Mutations in a minibinder against a Sphingomonas cupin domain-containing protein

The target is a cupin domain-containing protein from Sphingomonas.

Target sequence: MRIFGLMAACALATSASAQTDPTAFAKSAEVKAMVASMAHDIKPTEEMLYRPLLAQAPYTVAIEYWVKPKQAASHLKEAEFVTVLEGSGTLVSGGTLKNAHHWYDETDGGEIVGGTTRALKPGDTFFVPEGTPHWFGIDGGKLVMLTMHVPRPAH

Starting binder sequence: GIKNEELNQAEKEELRMAISMRSKKTRQQLAKLRKSGEDPAEIKRKEALLEKMRAMLEKKNYAAYLDVPQ

Backbone model:
Amino acid sequence: MRIFGLMAACALATSASAQTDPTAFAKSAEVKAMVASMAHDIKPTEEMLYRPLLAQAPYTVAIEYWVKPKQAASHLKEAEFVTVLEGSGTLVSGGTLKNAHHWYDETDGGEIVGGTTRALKPGDTFFVPEGTPHWFGIDGGKLVMLTMHVPRPAH
Amino acid sequence: GIKNEELNQAEKEELRMAISMRSKKTRQQLAKLRKSGEDPAEIKRKEALLEKMRAMLEKKNYAAYLDVPQ
């Protein structure tokens, strides 16, 4: 059963056959169509939209469509691989979160102190290790990223 | 309602991210309310919502989020 509205775009990237070829695959046109759909669907009250593109448990490759920044955060149990698809922005990462709060496995709030600032443009690619503070600024209206959350292997 | 075991991986991940994003927004709103000292009933309501969302994440029961009022 599908979850209305939130899951509709995932149908464009379904696997052909899991028994003979377990590869999850999306054509470039399907990626562009999802980005166009996200541009259409994002509401003025939203900072960003997140939509799965390729799902192969335990991994999900998703598109994040950002139009406004959110509070800085770090994710204690997962890393994030990112490549920029469209738009432009700013990544501030590293350092520490000063005056931050813990909740579940996240640390958020406060200010990034001692971080590195990087401009982001299409094709830029980066990896945020687990526990690393990060923040995205949006330049020119949007920052669209292809992302994968990478769980830390158990020791 | 929809049961968690009826969700595929993409649906689970979309809900997990929705819970994560809403919980972050709720934490931001709660921090503002606590600083102002206004509206203790709203503070309690947001604290209860956060506890429910923490349980959804800890137990991986993402379908429960569909019953949370927007």
């Amino acid at each position: 059963m599908r979850i209305f509205g939130l899951m509709a775009a995932c149908a464009l990237a379904t696997s052909a056959s899991a028994q003979t070829d377990p590869t999850a695959f999306a054509k470039s046109a399907e990626v562009k169509a999802m980005v166009a759909s996200m541009a259409h669907d994002i509401k003025p009250t939203e900072e960003m939209l997140y939509r799965p593109l390729l799902a192969q448990a335990p991994y999900t490759v998703a598109i994040e469509y950002w139009v406004k920044p959110k509070q800085a955060a770090s994710h204690l149990k997962e890393a994030e691989f990112v490549t920029v698809l469209e738009g432009s922005g700013t990544l501030v990462s590293g350092g520490t979160l000063k005056n931050a709060h813990h909740w579940y496995d996240e640390t958020d709030g406060g200010e990034i102190v001692g971080g590195t600032t990087r401009a982001l443009k299409p094709g830029d690619t980066f990896f945020v290790p687990e526990g690393t503070p990060h923040w995205f600024g949006i330049d020119g209206g949007k920052l669209v990223m292809l992302t994968m959350h990478v769980p830390r292997p158990a020791h | 309602g929809i049961k968690n075991e009826e969700l595929n991986q993409a649906e689970k991940e979309e809900l997990r991210m929705a819970i994560s994003m809403r919980s972050k927004k709720t934490r931001q709103q709660l921090a503002k309310l606590r600083k102002s000292g206004e509206d203790p009933a709203e503070i309690k309501r947001k604290e209860a919502l956060l506890e429910k969302m923490r349980a959804m994440l800890e137990k991986k029961n993402y379908a429960a989020y569909l019953d949370v009022p927007q």

All structures and binding outcomes here are computed predictions, not measurements.

The first variant is Ser20Arg, in the binder's first helix, where the serine hydrogen-bonds to target Glu106. The mutation is predicted to improve binding and is carried forward in the incumbent, the best design so far. Arg20 forms salt bridges with target Glu78 and Glu106 and a hydrogen bond to His75. Elsewhere, binder Met17 and Lys24 gain contacts, while Leu57 loses a backbone hydrogen bond to target Tyr104. A long, positively charged side chain probably suits this acidic site because it reaches groups that serine cannot.

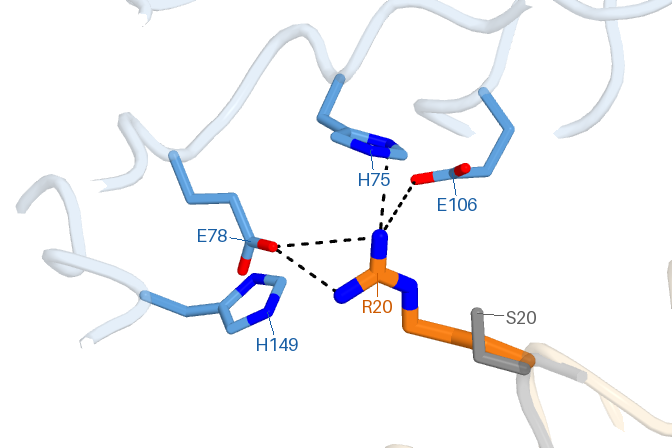
Ser20Arg with target His75, Glu78, Glu106 and His149, showing the old side chain in gray, the new one in orange and target residues in blue. Throughout, dashed lines are the polar contacts of just the one model drawn; the description keeps to bonds found in a majority of the models.

Lys25His replaces a first-helix lysine that has no persistent contact with the target. It is predicted to be tolerated, and the incumbent stays. The histidine finds no lasting partner either, which likely explains the lack of effect.

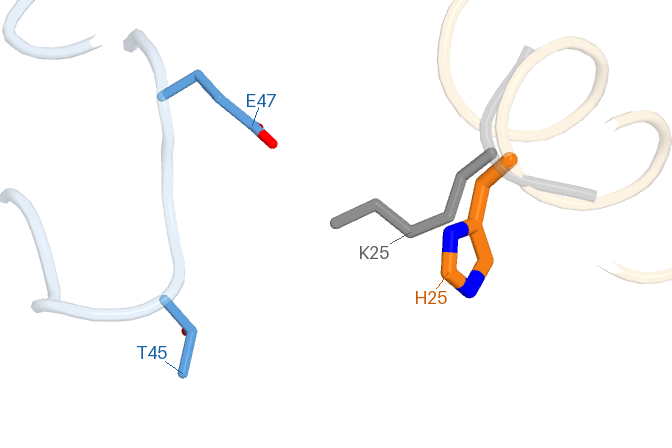
Lys25His with target Thr45 and Glu47.

Arg20Gln exchanges the arginine that engages target His75, Glu78 and Glu106. The variant is predicted to be severely damaging. Gln20 only grazes target Asp105 and Glu106. Although glutamine can donate hydrogen bonds, it is shorter and uncharged, and apparently cannot stand in for arginine between the carboxylates.

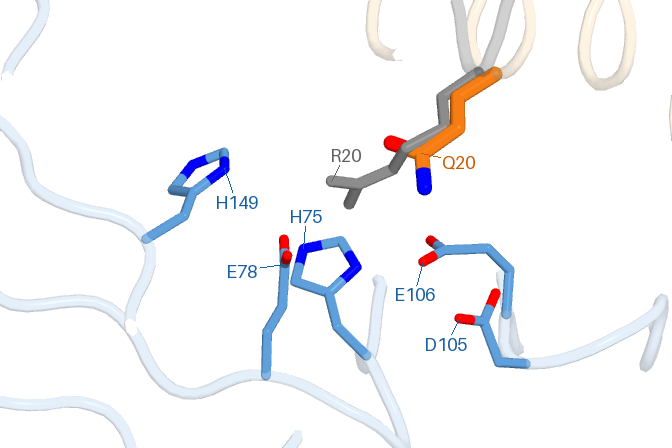
Arg20Gln with target His75, Glu78, Asp105, Glu106 and His149.

Lys25Tyr puts an aromatic ring in place of the unengaged lysine. Predicted binding is essentially unchanged. Tyr25 also stays clear of the target. Other contacts rearrange, with binder Arg16 gaining a hydrogen bond to target His149 and binder Gln28 losing one to target Gln71, but these shifts seem to be minor or to cancel.

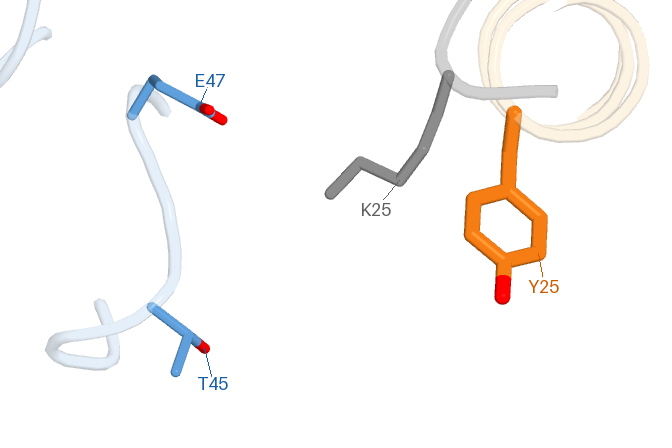
Lys25Tyr with target Thr45 and Glu47.

Met21Thr shortens a first-helix side chain that rests against target Met48. This mutation is predicted to be tolerated, without displacing the incumbent. Thr21 merely brushes target Lys70, while binder Lys25 gains a salt bridge with target Glu47 and binder Glu13 a hydrogen bond to target His149. The contact between the methionines may be worth little, or these gains may offset its loss.

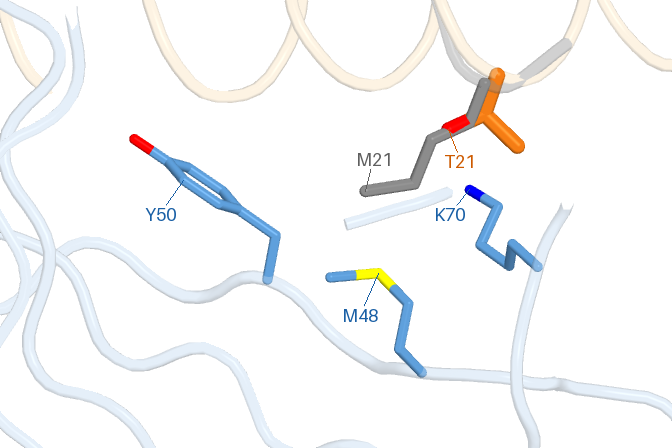
Met21Thr with target Met48, Tyr50 and Lys70.

In Arg20Asn, a short amide replaces the arginine bonded to target His75, Glu78 and Glu106. The change is predicted to impair binding. Asn20 holds no lasting contact with the target. Like serine and glutamine, it lacks the reach and charge that probably favor arginine, though the contacts do not explain why it fares less badly than glutamine.

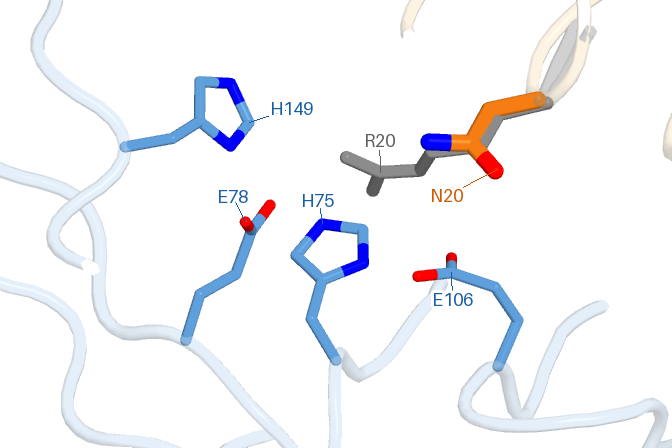
Arg20Asn with target His75, Glu78, Glu106 and His149.

Leu15Ile alters a first-helix leucine that lies against target Ile3. The prediction is neutral. Ile15 no longer keeps that contact, which suggests that this hydrophobic touch on the target's N-terminal helix contributes little.

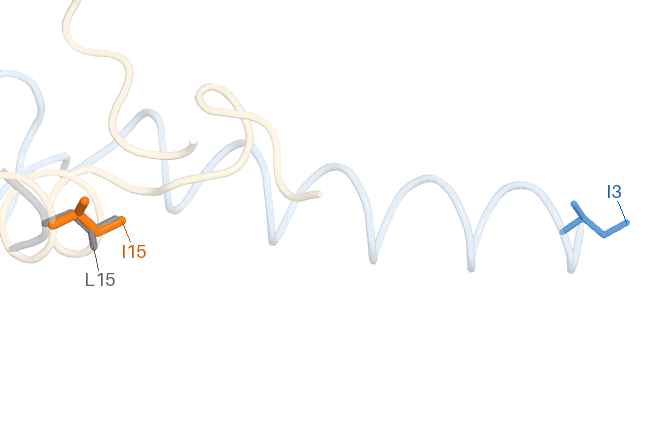
Leu15Ile with target Ile3.

Gln9Glu acts early in the first helix, where the glutamine sits against target Ala55, Ala57 and Pro58 and hydrogen-bonds to Thr60 and the Pro58 backbone. It is predicted to be damaging. Glu9 still touches the alanines but loses the hydrogen bonds, and binder Ala10 and Glu14 lose contact with target Pro52 and Ile3, respectively. Glutamate has nearly the same shape as glutamine but cannot donate a hydrogen bond to a backbone carbonyl. That difference, along with a charge placed against nonpolar residues, is the likely cause.

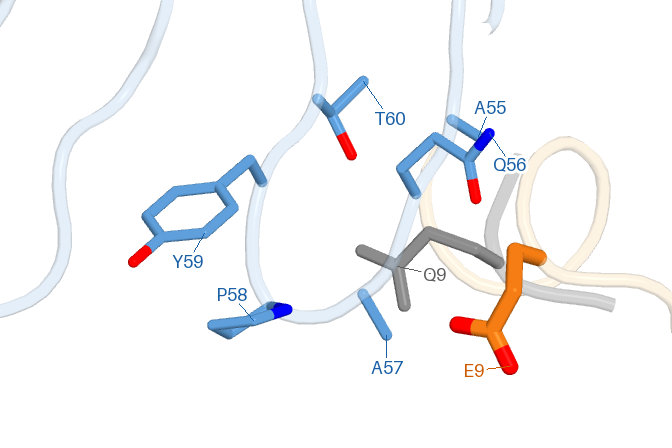
Gln9Glu with target Ala55, Ala57, Pro58 and Thr60.

Gln28Glu makes the same substitution farther along the helix, at a glutamine that touches and hydrogen-bonds to target Gln71. Here it is predicted to be tolerated. Glu28 remains against Gln71 without the hydrogen bond, so that bond appears dispensable.

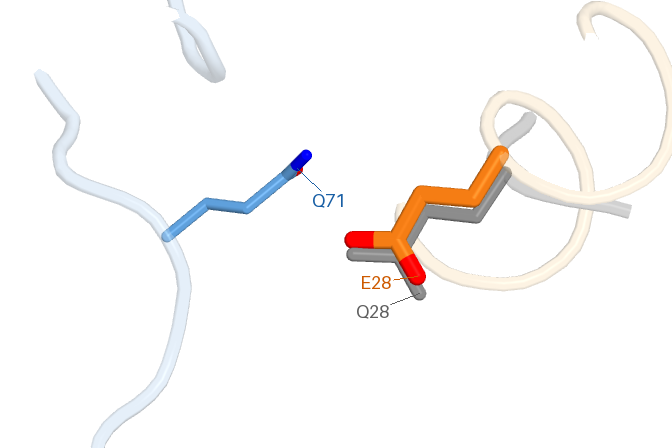
Gln28Glu with target Gln71.

Glu11Gln removes the charge from a first-helix residue lying against target Met7. Binding is predicted to stay about the same. Gln11 preserves the contact, which presumably depends on the shape of the side chain more than on its charge.

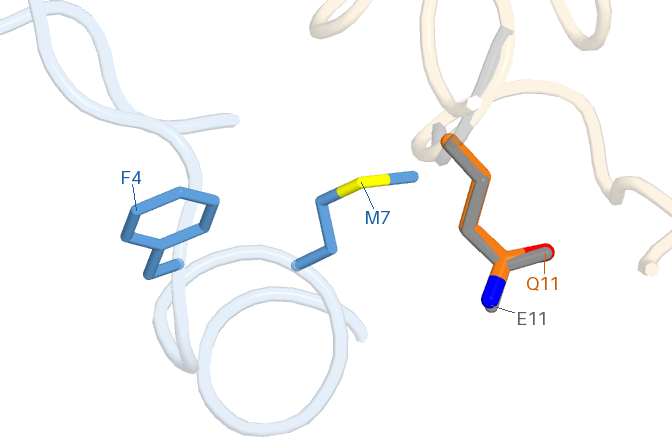
Glu11Gln with target Phe4 and Met7.

Arg22His changes a first-helix arginine with no stable partner on the target. The variant is predicted to be tolerated. His22 has no partner either, consistent with a position outside the interface.

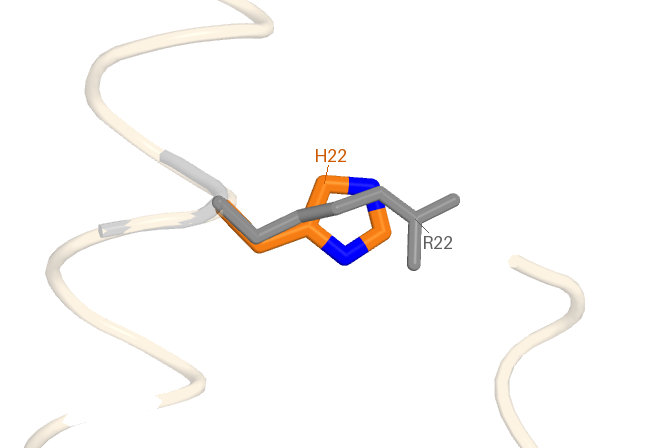
Arg22His, with no target residue near enough to be drawn.

Glu58Gln lies in the binder's second helix, where the glutamate leans on target Tyr104. It leaves predicted binding much as it was. Gln58 and its neighbor Leu57 both lose contact with Tyr104, and binder Arg20 loses its salt bridge with target Glu106. The Tyr104 contacts therefore seem secondary, and Arg20 may be adequately held by its remaining partners.

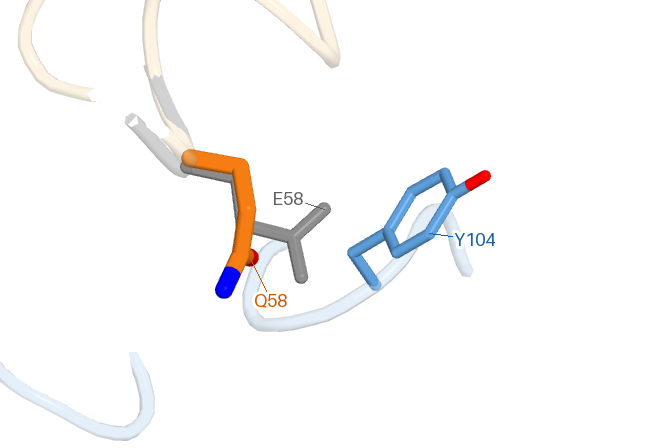
Glu58Gln with target Tyr104.

Lys24Ser shortens a first-helix lysine that lies against target Asp108 and hydrogen-bonds to the backbone of Gln71. The mutation is predicted to be advantageous, and Ser20Arg/Lys24Ser becomes the incumbent. Ser24 hydrogen-bonds to both Gln71 and Asp108, and binder Arg20 now also rests against target Glu106. Lysine might seem the natural partner for an aspartate, but it formed no salt bridge here. A compact hydroxyl probably fits the space better and has less flexibility to lose on binding.

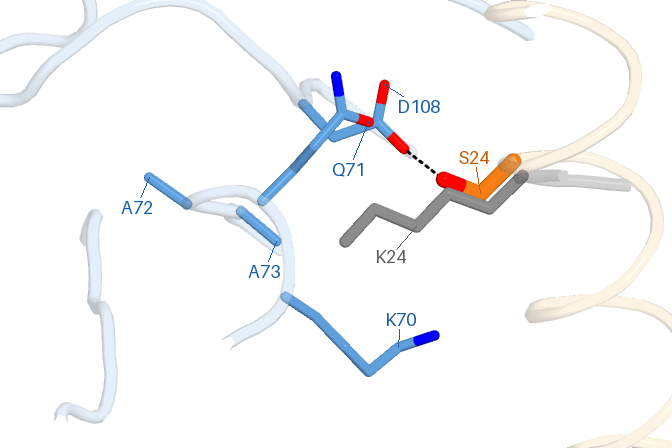
Lys24Ser with target Lys70, Gln71, Ala72, Ala73 and Asp108.

Glu58His places an imidazole at the second-helix position that touches target Tyr104. It is predicted to be tolerated, leaving the incumbent in place. As with glutamine, neither the new residue nor binder Leu57 stays in contact with Tyr104, again suggesting that this edge of the interface matters little.

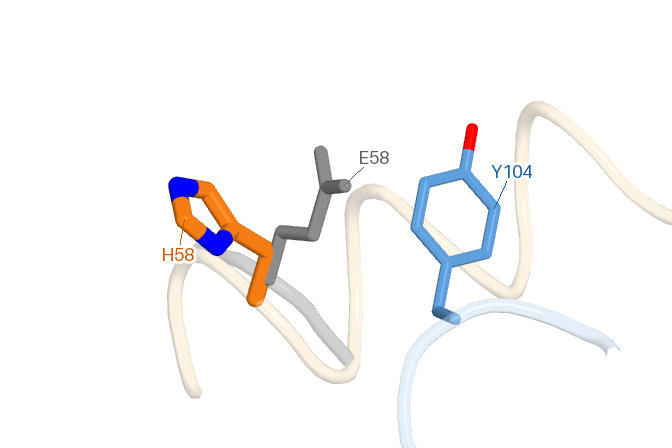
Glu58His with target Tyr104.

Gln28Leu swaps the amide that hydrogen-bonds to target Gln71 for a nonpolar side chain. No appreciable change in binding is predicted. Leu28 still lies against Gln71. Binder Arg20 gains a hydrogen bond to target His149, while Leu57 and Glu58 come away from target Tyr104. Position 28 apparently does not require a polar group.

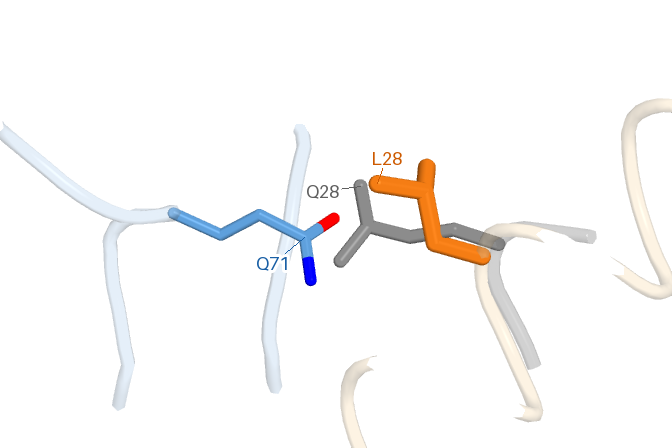
Gln28Leu with target Gln71.

Glu13Ser trims a first-helix glutamate that lies against target Tyr50 and Thr60. This variant is predicted to be tolerated. Ser13 hydrogen-bonds to Tyr50 and still touches Thr60, although binder Arg20 sits less snugly against target His75 and Glu106. A small polar residue seems able to serve the same site, so the negative charge is probably unnecessary.

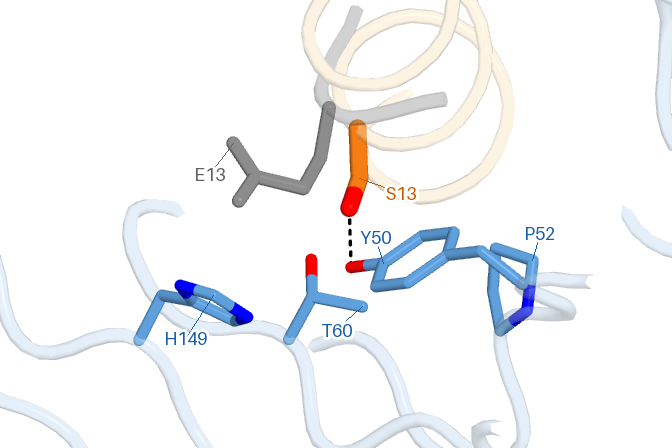
Glu13Ser with target Tyr50, Pro52, Thr60 and His149.

Arg27Pro replaces a first-helix arginine that lies against target Trp103 and forms a salt bridge with Asp108. It is predicted to impair binding severely. The binder shifts on the target, and Pro27 touches target His101 instead. Binder Ser24 loses its hydrogen bond to Asp108, and Gln28 no longer rests against target Gln71. Proline removes the charge and the long side chain, and its lack of a backbone NH may also distort the helix. This variant cannot separate those effects.

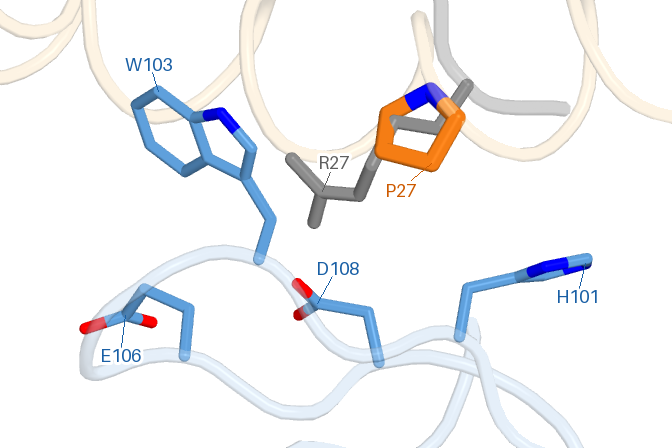
Arg27Pro with target His101, Trp103, Glu106 and Asp108.

Gln28Thr substitutes a shorter polar residue for the glutamine bonded to target Gln71. The effect on predicted binding is negligible. Thr28 keeps a hydrogen bond to Gln71, while binder Arg20 gains one to target His149 and binder Leu57 leaves target Tyr104. With glutamate, leucine and threonine all accommodated, position 28 appears permissive.

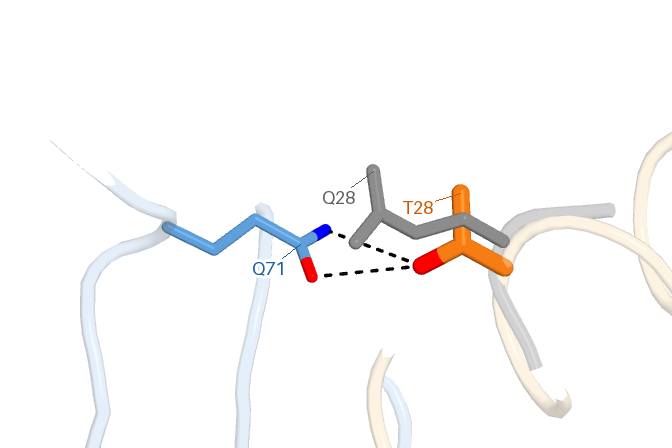
Gln28Thr with target Gln71.

Glu13Ile introduces a branched hydrophobic residue where the glutamate touches target Tyr50 and Thr60. The mutation is predicted to be highly damaging. The binder settles in a different position, with Ile13 against target Ala57 and Pro58. Binder Gln9 loses its contacts with target Ala55 and Pro58, including the backbone hydrogen bond, and new contacts from binder Met21, Ser24 and Arg27 do not appear to compensate. Since serine is tolerated, the lost charge is an unlikely explanation. More probably, a bulky nonpolar branch fits poorly between the hydroxyl-bearing Tyr50 and Thr60.

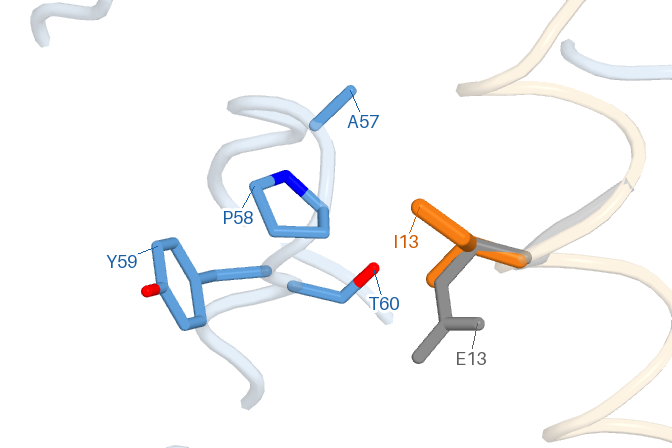
Glu13Ile with target Ala57, Pro58, Tyr59 and Thr60, the old binder being overlaid on the new pose.

The best design overall is Ser20Arg/Lys24Ser. It is predicted to bind far better than the starting design, and its interface is modelled with confidence.

Final binder sequence: GIKNEELNQAEKEELRMAIRMRSSKTRQQLAKLRKSGEDPAEIKRKEALLEKMRAMLEKKNYAAYLDVPQ

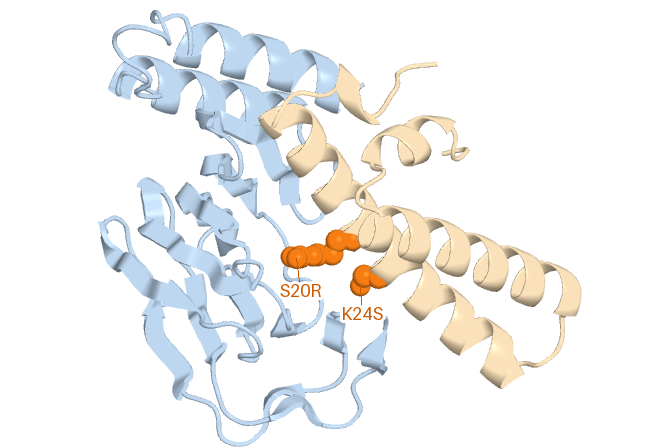
The final complex, with the target in pale blue, the binder in pale orange and the side chains changed by Ser20Arg/Lys24Ser as orange spheres.

The predictions favor a binder whose first helix supplies well-placed polar side chains. Position 20 calls for the length and positive charge of arginine, facing target His75, Glu78 and Glu106. Position 24 does better with a small hydroxyl that bonds to target Gln71 and Asp108 than with lysine. Arginine is worth keeping at position 27, against target Trp103 and Asp108, although proline is the only alternative tested. Toward the other end of the helix, position 9 favors an amide that can bond to target Thr60 and the Pro58 backbone, and position 13 accepts polar glutamate or serine beside target Tyr50 and Thr60.

Binder positions 11, 15, 21, 22, 25, 28 and 58 tolerate the substitutions tried, with no predicted gain. Binder Met17 against target Tyr50, and Leu50 and Arg54 against target Trp103, remain in the interface, but their contributions are untested. The predictions argue against short or neutral residues at position 20, glutamate at 9, isoleucine at 13 and proline at 27.